Student: How does an antibody grip a surface where greasy side chains lie among lysines and arginines? It has to cover the hydrocarbon without leaving charges stranded away from water. That is the problem at this site on a STAS domain protein from Leptospira, and the binder is an antibody Fv.

Target: MEYIRKYSYFEIRKKTKAVEIEPLVAEVNDQVLNELNSVLAMAFYETNRHVKLEISKFDTLPFTVIEKLIKYALDLREKNRVLILSKPKPPIRKYIKTFSLEELILIL

Starting design: VH: EVQLVQSGAEVKKPGASVKVSCKASGYTFTKYAIHWVRQAPGQGLEWIGGIEPLVNEKYYRRKFQGRVTMTADTSTSTVYMELSSLRSEDTAVYYCARTGGPIGTLVSGFGYWGQGTLVTVSS VL: DVQVTQSPSSLSASVGDRVTITCRSSQSVTESDGDNYLSWYLHKPGKAPQLLIYDASNRASGVPDRFSGSGSGTDFTLTISSLQPEDFATYYCLQDYEYPLTFGQGTKVEIK

Backbone model:
């Protein structure tokens, strides 16, 4: 399986069990956020797979990004799909645990 | 340690149903898929289907569609496989198996297996 | 559906022999990033199957070094470098590239 579109800030892989989204940058500015919205929409509407976002490059995530991911995860759950955040650095992992998001978002 | 403990052997008549349980322990139950595999006498391993307890998503091999139902009870960490309209060809040992990694993990195989449940269908 | 064919169906060997079992899929089970959706299992009567190799070549935890896997695309090989008494069993490959998941028909390794 290959990604369908070429994105500037993300590499996309449509796998049997999940759509994998790999950020190619370490920070989220407005351009990256706009493209993230497009990538998440593509994964949601053009597949019926779980969605896996690899976040090992980020030291932190802005609250606006976290809020967007929570809403996205809720939308996925209505379709029996899961948002997966993989390889979070310790600060992000602690944040997710502090807000008890582990029931909604699978952390790997 | 990860353990999958299955319910005991069953003897059934053709046309009946059987429900086999698989109780999981030693890991976070909802994070991993459970699959069912059987082996009839003199035959190889055959995948029946799988379930993702976190989202209650199920996948069945086409030949079992309509006769198999998989359910999960998160309060007891138990998966069930029910097979209806039993035939003599359904005589087999039935295994539950957990994936090597959580849902969304690729290329992990079936790392943990239950001990097997013999289901015998005879007239 | 992806069909998976093993060869040989059975073989007889002595302790210490090198054993090679092949698995061929009807279409590629290798993803563009190199992931191989092919795993190998050992199965003895009265016992549950045991995972030996995942991702075509990675040994599962606790599996002896004599077991190795290789291959990509449609052709995969399990090798036992020096057969031991506990290795007489039936071996299966499994593809999990797409549903339905499918096993090879098995290879029975018997003592000569």
């Amino acid at each position: 399986m290959e990604y369908i579109r070429k994105y500037s800030y993300f590499e996309i892989r449509k796998k049997t069990k999940a759509v994998e989204i790999e950020p190619l940058v370490a920070e989220v500015n407005d351009q990256v956020l706009n493209e993230l919205n497009s990538v998440l929409a593509m994964a949601f509407y053009e597949t019926n797979r779980h969605v896996k976002l690899e976040i090992s490059k980020f030291d932190t995530l802005p609250f606006t990004v976290i809020e967007k991911l929570i809403k996205y995860a809720l939308d996925l759950r209505e379709k029996n799909r899961v948002l997966i955040l993989s390889k979070p650095k310790p600060p992000i992992r602690k944040y997710i645990k502090t807000f008890s998001l582990e029931e909604l978002i699978l952390i790997l | 340690e990860v353990q999958l403990v299955q319910s005991g052997a069953e003897v059934k008549k053709p046309g009946a149903s059987v429900k086999v349980s698989c109780k999981a322990s030693g890991y976070t139950f909802t994070k991993y898929a459970i699959h069912w595999v059987r082996q009839a006498p003199g035959q190889g391993l055959e995948w029946i289907g799988g379930i993702e307890p976190l989202v209650n998503e199920k996948y069945y091999r086409r030949k079992f569609q309509g006769r198999v139902t998989m359910t999960a009870d998160t309060s007891t960490s138990t998966v069930y496989m029910e097979l209806s309209s039993l035939r003599s060809e359904d005589t087999a040992v039935y295994y539950c198996a957990r994936t090597g990694g959580p849902i969304g993990t690729l290329v992990s195989g079936f790392g943990y297996w239950g001990q097997g449940t013999l289901v015998t269908v005879s007239s | 559906d992806v069909q998976v064919t093993q060869s040989p169906s059975s073989l007889s060997a002595s302790v210490g022999d090198r054993v090679t079992i092949t698995c061929r899929s009807s279409q590629s089970v290798t993803e563009s990033d190199g992931d191989n959706y092919l795993s190998w299992y050992l199965h003895k009567p009265g016992k549950a199957p045991q995972l030996l190799i995942y991702d075509a070549s990675n040994r599962a935890s606790g599996v002896p070094d004599r077991f190795s896997g290789s291959g990509s695309g449609t052709d995969f090989t399990l090798t036992i470098s020096s057969l031991q008494p506990e290795d007489f069993a039936t071996y299966y490959c499994l593809q999990d590239y797409e549903y339905p998941l499918t096993f090879g028909q098995g290879t029975k390794v018997e003592i000569k």

Tutor: Every structure and every shift in binding here comes from computation, with no measurement to confirm it. Numbering runs sequentially along each chain, rather than by an antibody scheme. Each round is compared with the parent sequence, meaning the best design up to that point.

Student: What does heavy-chain Leu54→Phe do?

Tutor: Predicted affinity is higher, and Phe54 enters the parent sequence. The starting design cannot be placed reliably on the target, so there are no old contacts to compare. The new CDR-H2 ring lies against target Val82, Leu104, Ile105 and Leu106, while its backbone hydrogen-bonds to target Arg77. A broad aromatic face probably covers this hydrophobic patch better than leucine.

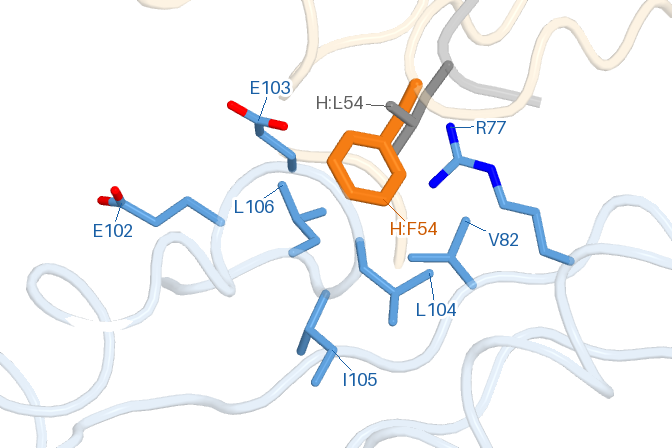
Heavy-chain Leu54→Phe, old side chain gray and new orange, with target residues including Arg77, Val82 and Leu106 in blue. Here and below, any dashes link polar atoms that lie close in one sampled model; the text counts only contacts that most of the models share.

Student: And heavy-chain Glu52→Tyr with light-chain Asp35→Glu?

Tutor: The pair is computed to be strongly unfavorable. In the parent sequence, heavy-chain Glu52 hydrogen-bonds to target His50, and light-chain Asp35, in CDR-L1, forms a salt bridge with target Lys15. The variant has no dependable bound structure. Tyrosine's bulk or glutamate's extra length could upset these pairings, but their effects cannot be separated.

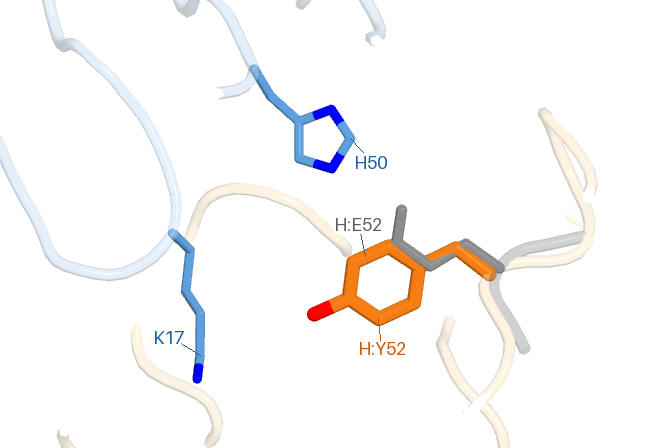
Heavy-chain Glu52→Tyr beside target Lys17 and His50.

Student: What about heavy-chain Lys31→Leu and Phe54→His?

Tutor: Predicted affinity is much lower. Heavy-chain Lys31, in CDR-H1, normally rests on target Leu106 and hydrogen-bonds to the backbone of target Ile107. Leucine's side chain cannot make that bond, and histidine offers the hydrophobic patch a smaller, more polar ring. Either may matter, though the variant's placement is too uncertain to tell.

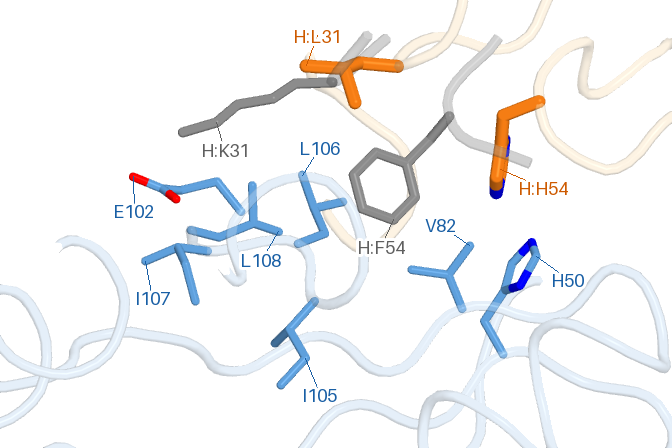
Heavy-chain Lys31→Leu and Phe54→His with target Val82, Leu106 and Ile107.

Student: How do heavy-chain Ile103→Thr and light-chain Glu31→Gln fare?

Tutor: They are computed to be very unfavorable, and no trustworthy complex emerges. Beforehand, Ile103 in CDR-H3 touches target Val82 and Leu106, while light-chain Glu31 lies along target Lys15 and hydrogen-bonds to target Thr16. Shrinking a hydrophobic side chain and removing a charge beside lysine are both plausible costs.

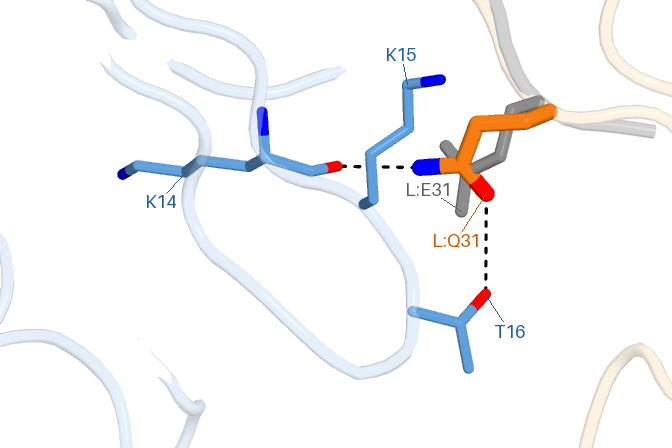
Light-chain Glu31→Gln near target Lys14, Lys15 and Thr16.

Student: What follows from heavy-chain Glu57→Arg plus light-chain Leu101→Tyr?

Tutor: Predicted affinity is much higher, and both are carried forward. Heavy-chain Glu57 touches and hydrogen-bonds to target Asn80; arginine still touches it but bonds to the backbone of target Asn48, despite the positive target Arg81 nearby. In CDR-L3, Tyr101 hydrogen-bonds to target Lys17, where leucine has no lasting contact.

Heavy-chain Val55 also gains a backbone bond to target Asn80 and contact with Arg81, and light-chain Tyr37 meets target Lys17. Longer polar side chains seem to reach new partners, although neither substitution can take sole credit.

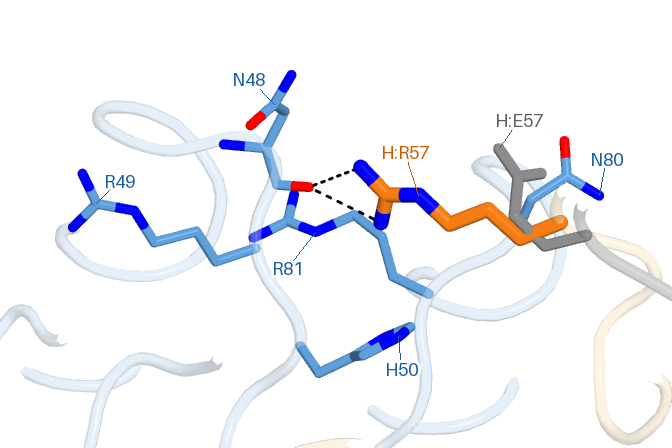
Heavy-chain Glu57→Arg among target Asn48, Asn80 and Arg81.

Student: And heavy-chain Arg57→Asn alone?

Tutor: That is computed to be unfavorable. Asparagine bonds to the backbone of target Asn80 instead of Asn48, and heavy-chain Val55 loses its bond to target Asn80 and its contact with Arg81. Arginine's reach apparently outweighs any repulsion from the neighboring charge.

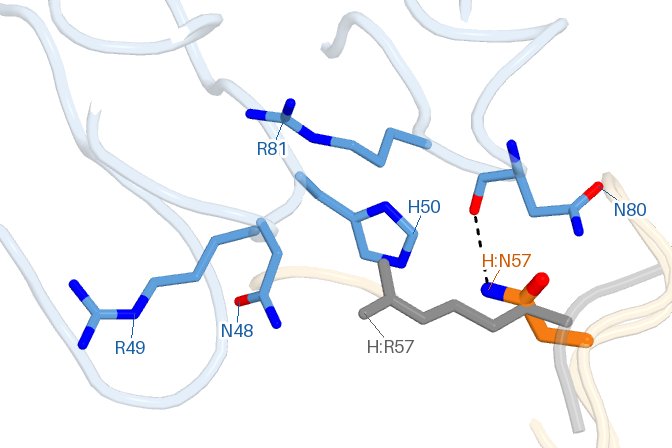
Heavy-chain Arg57→Asn with target Asn48, Asn80 and Arg81.

Student: What happens with light-chain Tyr37→Leu?

Tutor: Predicted affinity is essentially unchanged, so the parent sequence keeps tyrosine. The CDR-L1 ring sits against target Thr16 and Lys17, which leucine only grazes. Target Lys17 loses hydrogen bonds to light-chain Tyr101 and the light-chain Asp96 backbone, but gains a salt bridge with Asp96. Light-chain Glu31 adds a bond to target Thr16, and heavy-chain Leu106 meets target Lys15. These exchanges may roughly cancel.

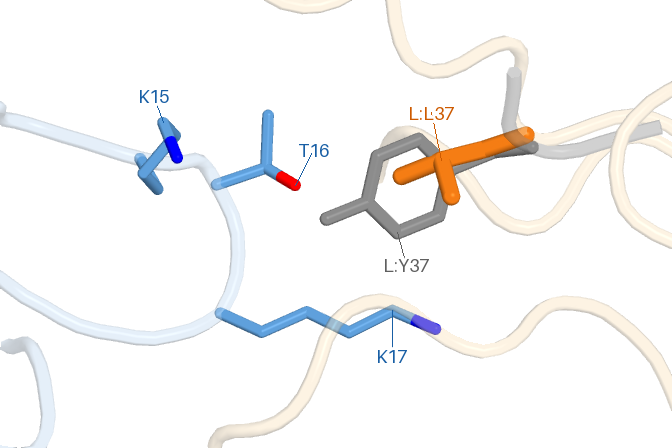
Light-chain Tyr37→Leu beside target Lys15, Thr16 and Lys17.

Student: How about heavy-chain Gly104→Trp?

Tutor: Predicted affinity is far lower. This CDR-H3 glycine just brushes target Lys17, Ala18, His50 and Ile84, whereas tryptophan presses against target Lys52, Ile84, Leu106 and Leu108. Heavy-chain Leu106 gains contact with target Lys17, but heavy-chain Val55 and Arg57 and light-chain Tyr37 all lose packing. The bulky ring may push the loops out of position, so added local contact need not help.

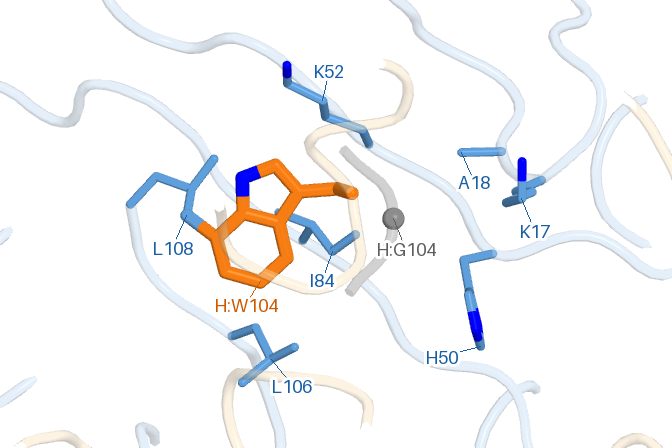
Heavy-chain Gly104→Trp with target Lys52, Ile84, Leu106 and Leu108.

Student: What if heavy-chain Arg57→Asn comes with light-chain Tyr101→Trp?

Tutor: The combination is computed to be unfavorable. Asparagine again trades the backbone of target Asn48 for that of Asn80, with the same losses at heavy-chain Val55. Tryptophan lacks tyrosine's hydroxyl and scarcely reaches target Lys17. Since Asn57 alone lowers predicted affinity, it could account for this result without any cost from tryptophan.

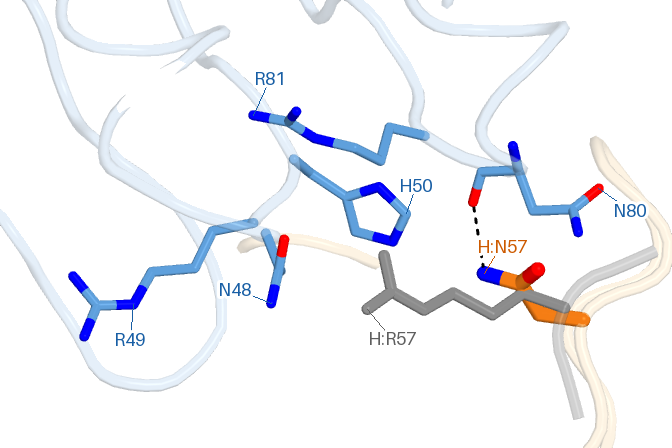
Heavy-chain Arg57→Asn near target Asn48, His50 and Asn80.

Student: And heavy-chain Glu52→Phe with Arg57→Glu?

Tutor: Here predicted affinity is much lower. Phe52 touches target Val82 but gives up the hydrogen bond to target His50. Glu57 takes over that histidine, leaving target Asn48, and heavy-chain Val55 suffers the same losses as before. Neither the substitute partner for His50 nor a new bond from the heavy-chain Gly104 backbone to target Lys52 appears to compensate.

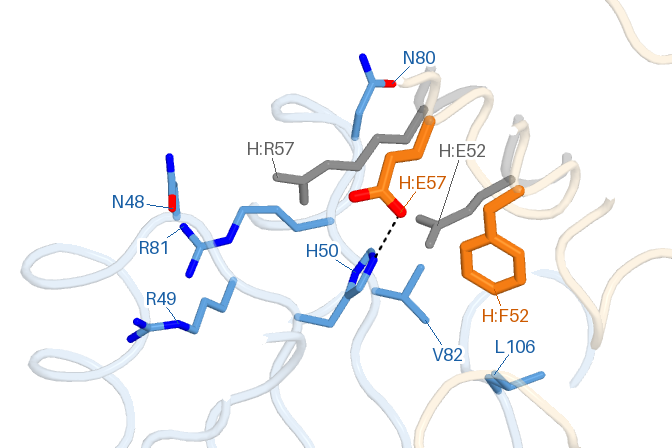
Heavy-chain Glu52→Phe and Arg57→Glu with target Asn48, His50 and Val82.

Student: What do heavy-chain Glu52→Asn and Gly104→Asn give?

Tutor: They are computed to be strongly unfavorable, with no reliable binding arrangement. The shorter Asn52 might fall short of target His50, while Asn104 adds a side chain where glycine fits close to the target. That would agree with the tryptophan round, but neither cause is isolated.

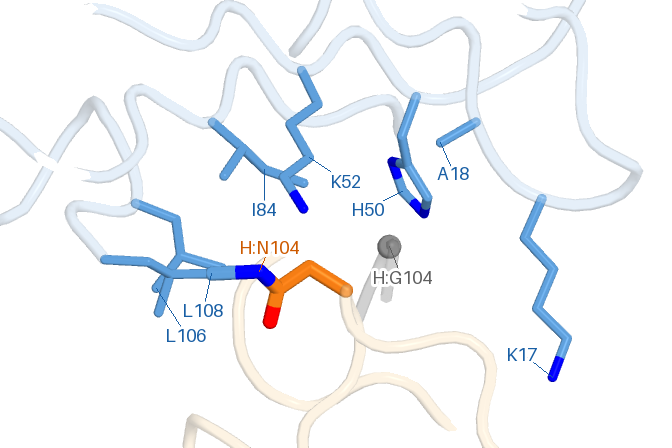
Heavy-chain Gly104→Asn near target Lys17, Ala18, His50 and Ile84.

Student: How do light-chain Glu31→Ser and Tyr101→Val compare with the parent sequence?

Tutor: Their predicted affinity is far lower. Glu31 lies against target Lys15 and Thr16, bonding to the latter's backbone, and Tyr101 bonds to target Lys17; neither shorter replacement keeps a consistent contact. Light-chain Tyr37 and Tyr97 lose packing too, although heavy-chain Leu106 and light-chain Tyr99 now touch target Lys17. The Tyr101 bond also disappears in the neutral Tyr37→Leu round, which tentatively points to Glu31 as the greater loss.

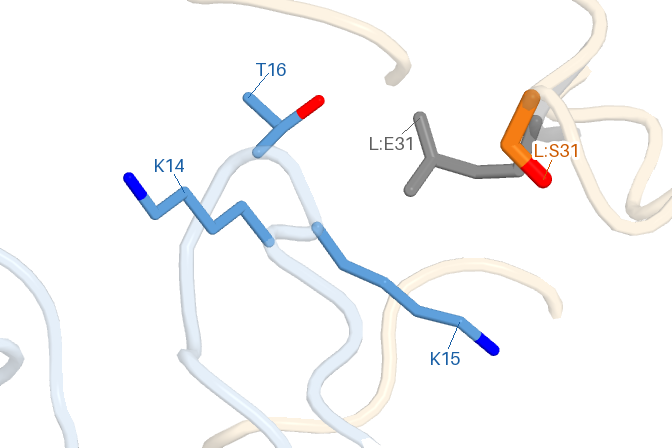
Light-chain Glu31→Ser beside target Lys14, Lys15 and Thr16.

Student: What about heavy-chain Glu52→Phe with Phe54→Leu?

Tutor: This is computed to be very unfavorable. It removes the hydrogen-bond partner of target His50 and the ring covering target Val82 and Glu103 through Leu106. The new contacts cannot be established, but an aromatic ring at heavy-chain position 52 seems no replacement for the original pair.

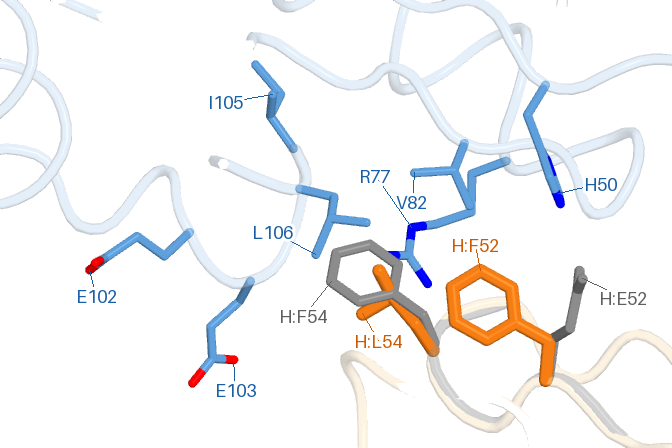
Heavy-chain Glu52→Phe and Phe54→Leu, laid onto the parent sequence's pose, with target His50, Val82 and Leu106.

Student: And heavy-chain Leu106→Ser with light-chain Tyr37→Asn?

Tutor: Predicted affinity is higher, and both join the parent sequence. The CDR-H3 leucine has no persistent contact, whereas serine hydrogen-bonds to target Lys15. Asn37 only skims target Thr16 and Lys17, where tyrosine packs. Target Lys17 exchanges its bonds to light-chain Tyr101 and the light-chain Asp96 backbone for one to the heavy-chain Val107 backbone, and light-chain Asp33 settles against target Arg13 and Lys15. Smaller polar residues may let the loops fit this basic stretch better, though neither substitution is tested alone.

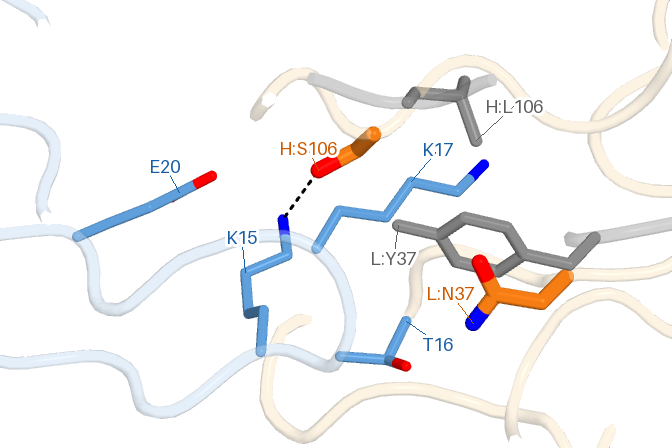
Heavy-chain Leu106→Ser and light-chain Tyr37→Asn with target Lys15, Thr16 and Lys17.

Student: What comes of heavy-chain Val55→Ile and light-chain Glu31→Asp?

Tutor: Together they are computed to be unfavorable. Isoleucine keeps valine's packing against target Asn80, Arg81 and Val82 and adds Arg77, but loses the backbone bond to Asn80. Aspartate still touches target Lys15 but misses the Thr16 backbone. Heavy-chain Phe54 and Arg57 also lose their hydrogen bonds, and heavy-chain Glu52 its packing, while heavy-chain Lys31 gains contact with target Leu108. Even one-carbon changes seem able to disturb this network.

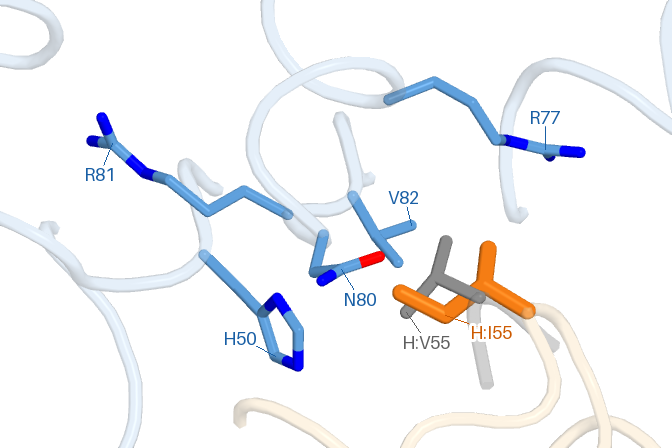
Heavy-chain Val55→Ile among target Arg77, Asn80, Arg81 and Val82.

Student: Which design stands highest overall?

Tutor: The one with heavy-chain Leu54→Phe, Glu57→Arg and Leu106→Ser, plus light-chain Tyr37→Asn and Leu101→Tyr. Its predicted affinity is much higher than the starting design's, and its interface is modelled with confidence.

Final design: VH: EVQLVQSGAEVKKPGASVKVSCKASGYTFTKYAIHWVRQAPGQGLEWIGGIEPFVNRKYYRRKFQGRVTMTADTSTSTVYMELSSLRSEDTAVYYCARTGGPIGTSVSGFGYWGQGTLVTVSS VL: DVQVTQSPSSLSASVGDRVTITCRSSQSVTESDGDNNLSWYLHKPGKAPQLLIYDASNRASGVPDRFSGSGSGTDFTLTISSLQPEDFATYYCLQDYEYPYTFGQGTKVEIK

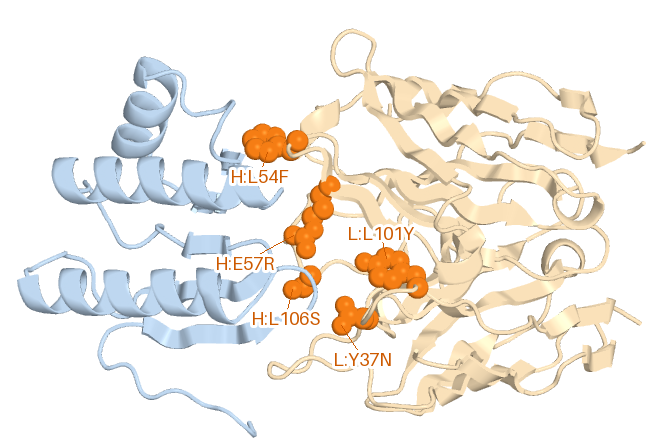
The whole final complex, target pale blue and binder pale orange, with side chains that differ from the start as orange spheres.

Student: So what does this target want from a binder?

Tutor: The predictions favor phenylalanine at heavy-chain position 54, over the hydrophobic patch around target Val82 and Leu106, with heavy-chain Lys31 and Pro102 along the strand running to target Leu108. Nearby, they favor heavy-chain Glu52 for target His50, heavy-chain Val55 with its backbone bond to target Asn80, and the long heavy-chain Arg57 for target Asn48.

The target's basic stretch from Arg13 to Lys17 is predicted to suit acidic and small polar partners. Light-chain Asp33 and Asp35 pair with target Lys15, and light-chain Asp96 with target Lys17. Light-chain Glu31 reaches the target Thr16 backbone, and heavy-chain Ser106 offers a hydroxyl to target Lys15. Light-chain position 37 need not be aromatic.

The clearest predicted costs come from putting bulk at heavy-chain Gly104, shortening heavy-chain Arg57 or having leucine at heavy-chain position 54. Every variant replacing heavy-chain Glu52 or light-chain Glu31 also has lower predicted affinity, so both acids look worth keeping, although that evidence comes only from paired substitutions.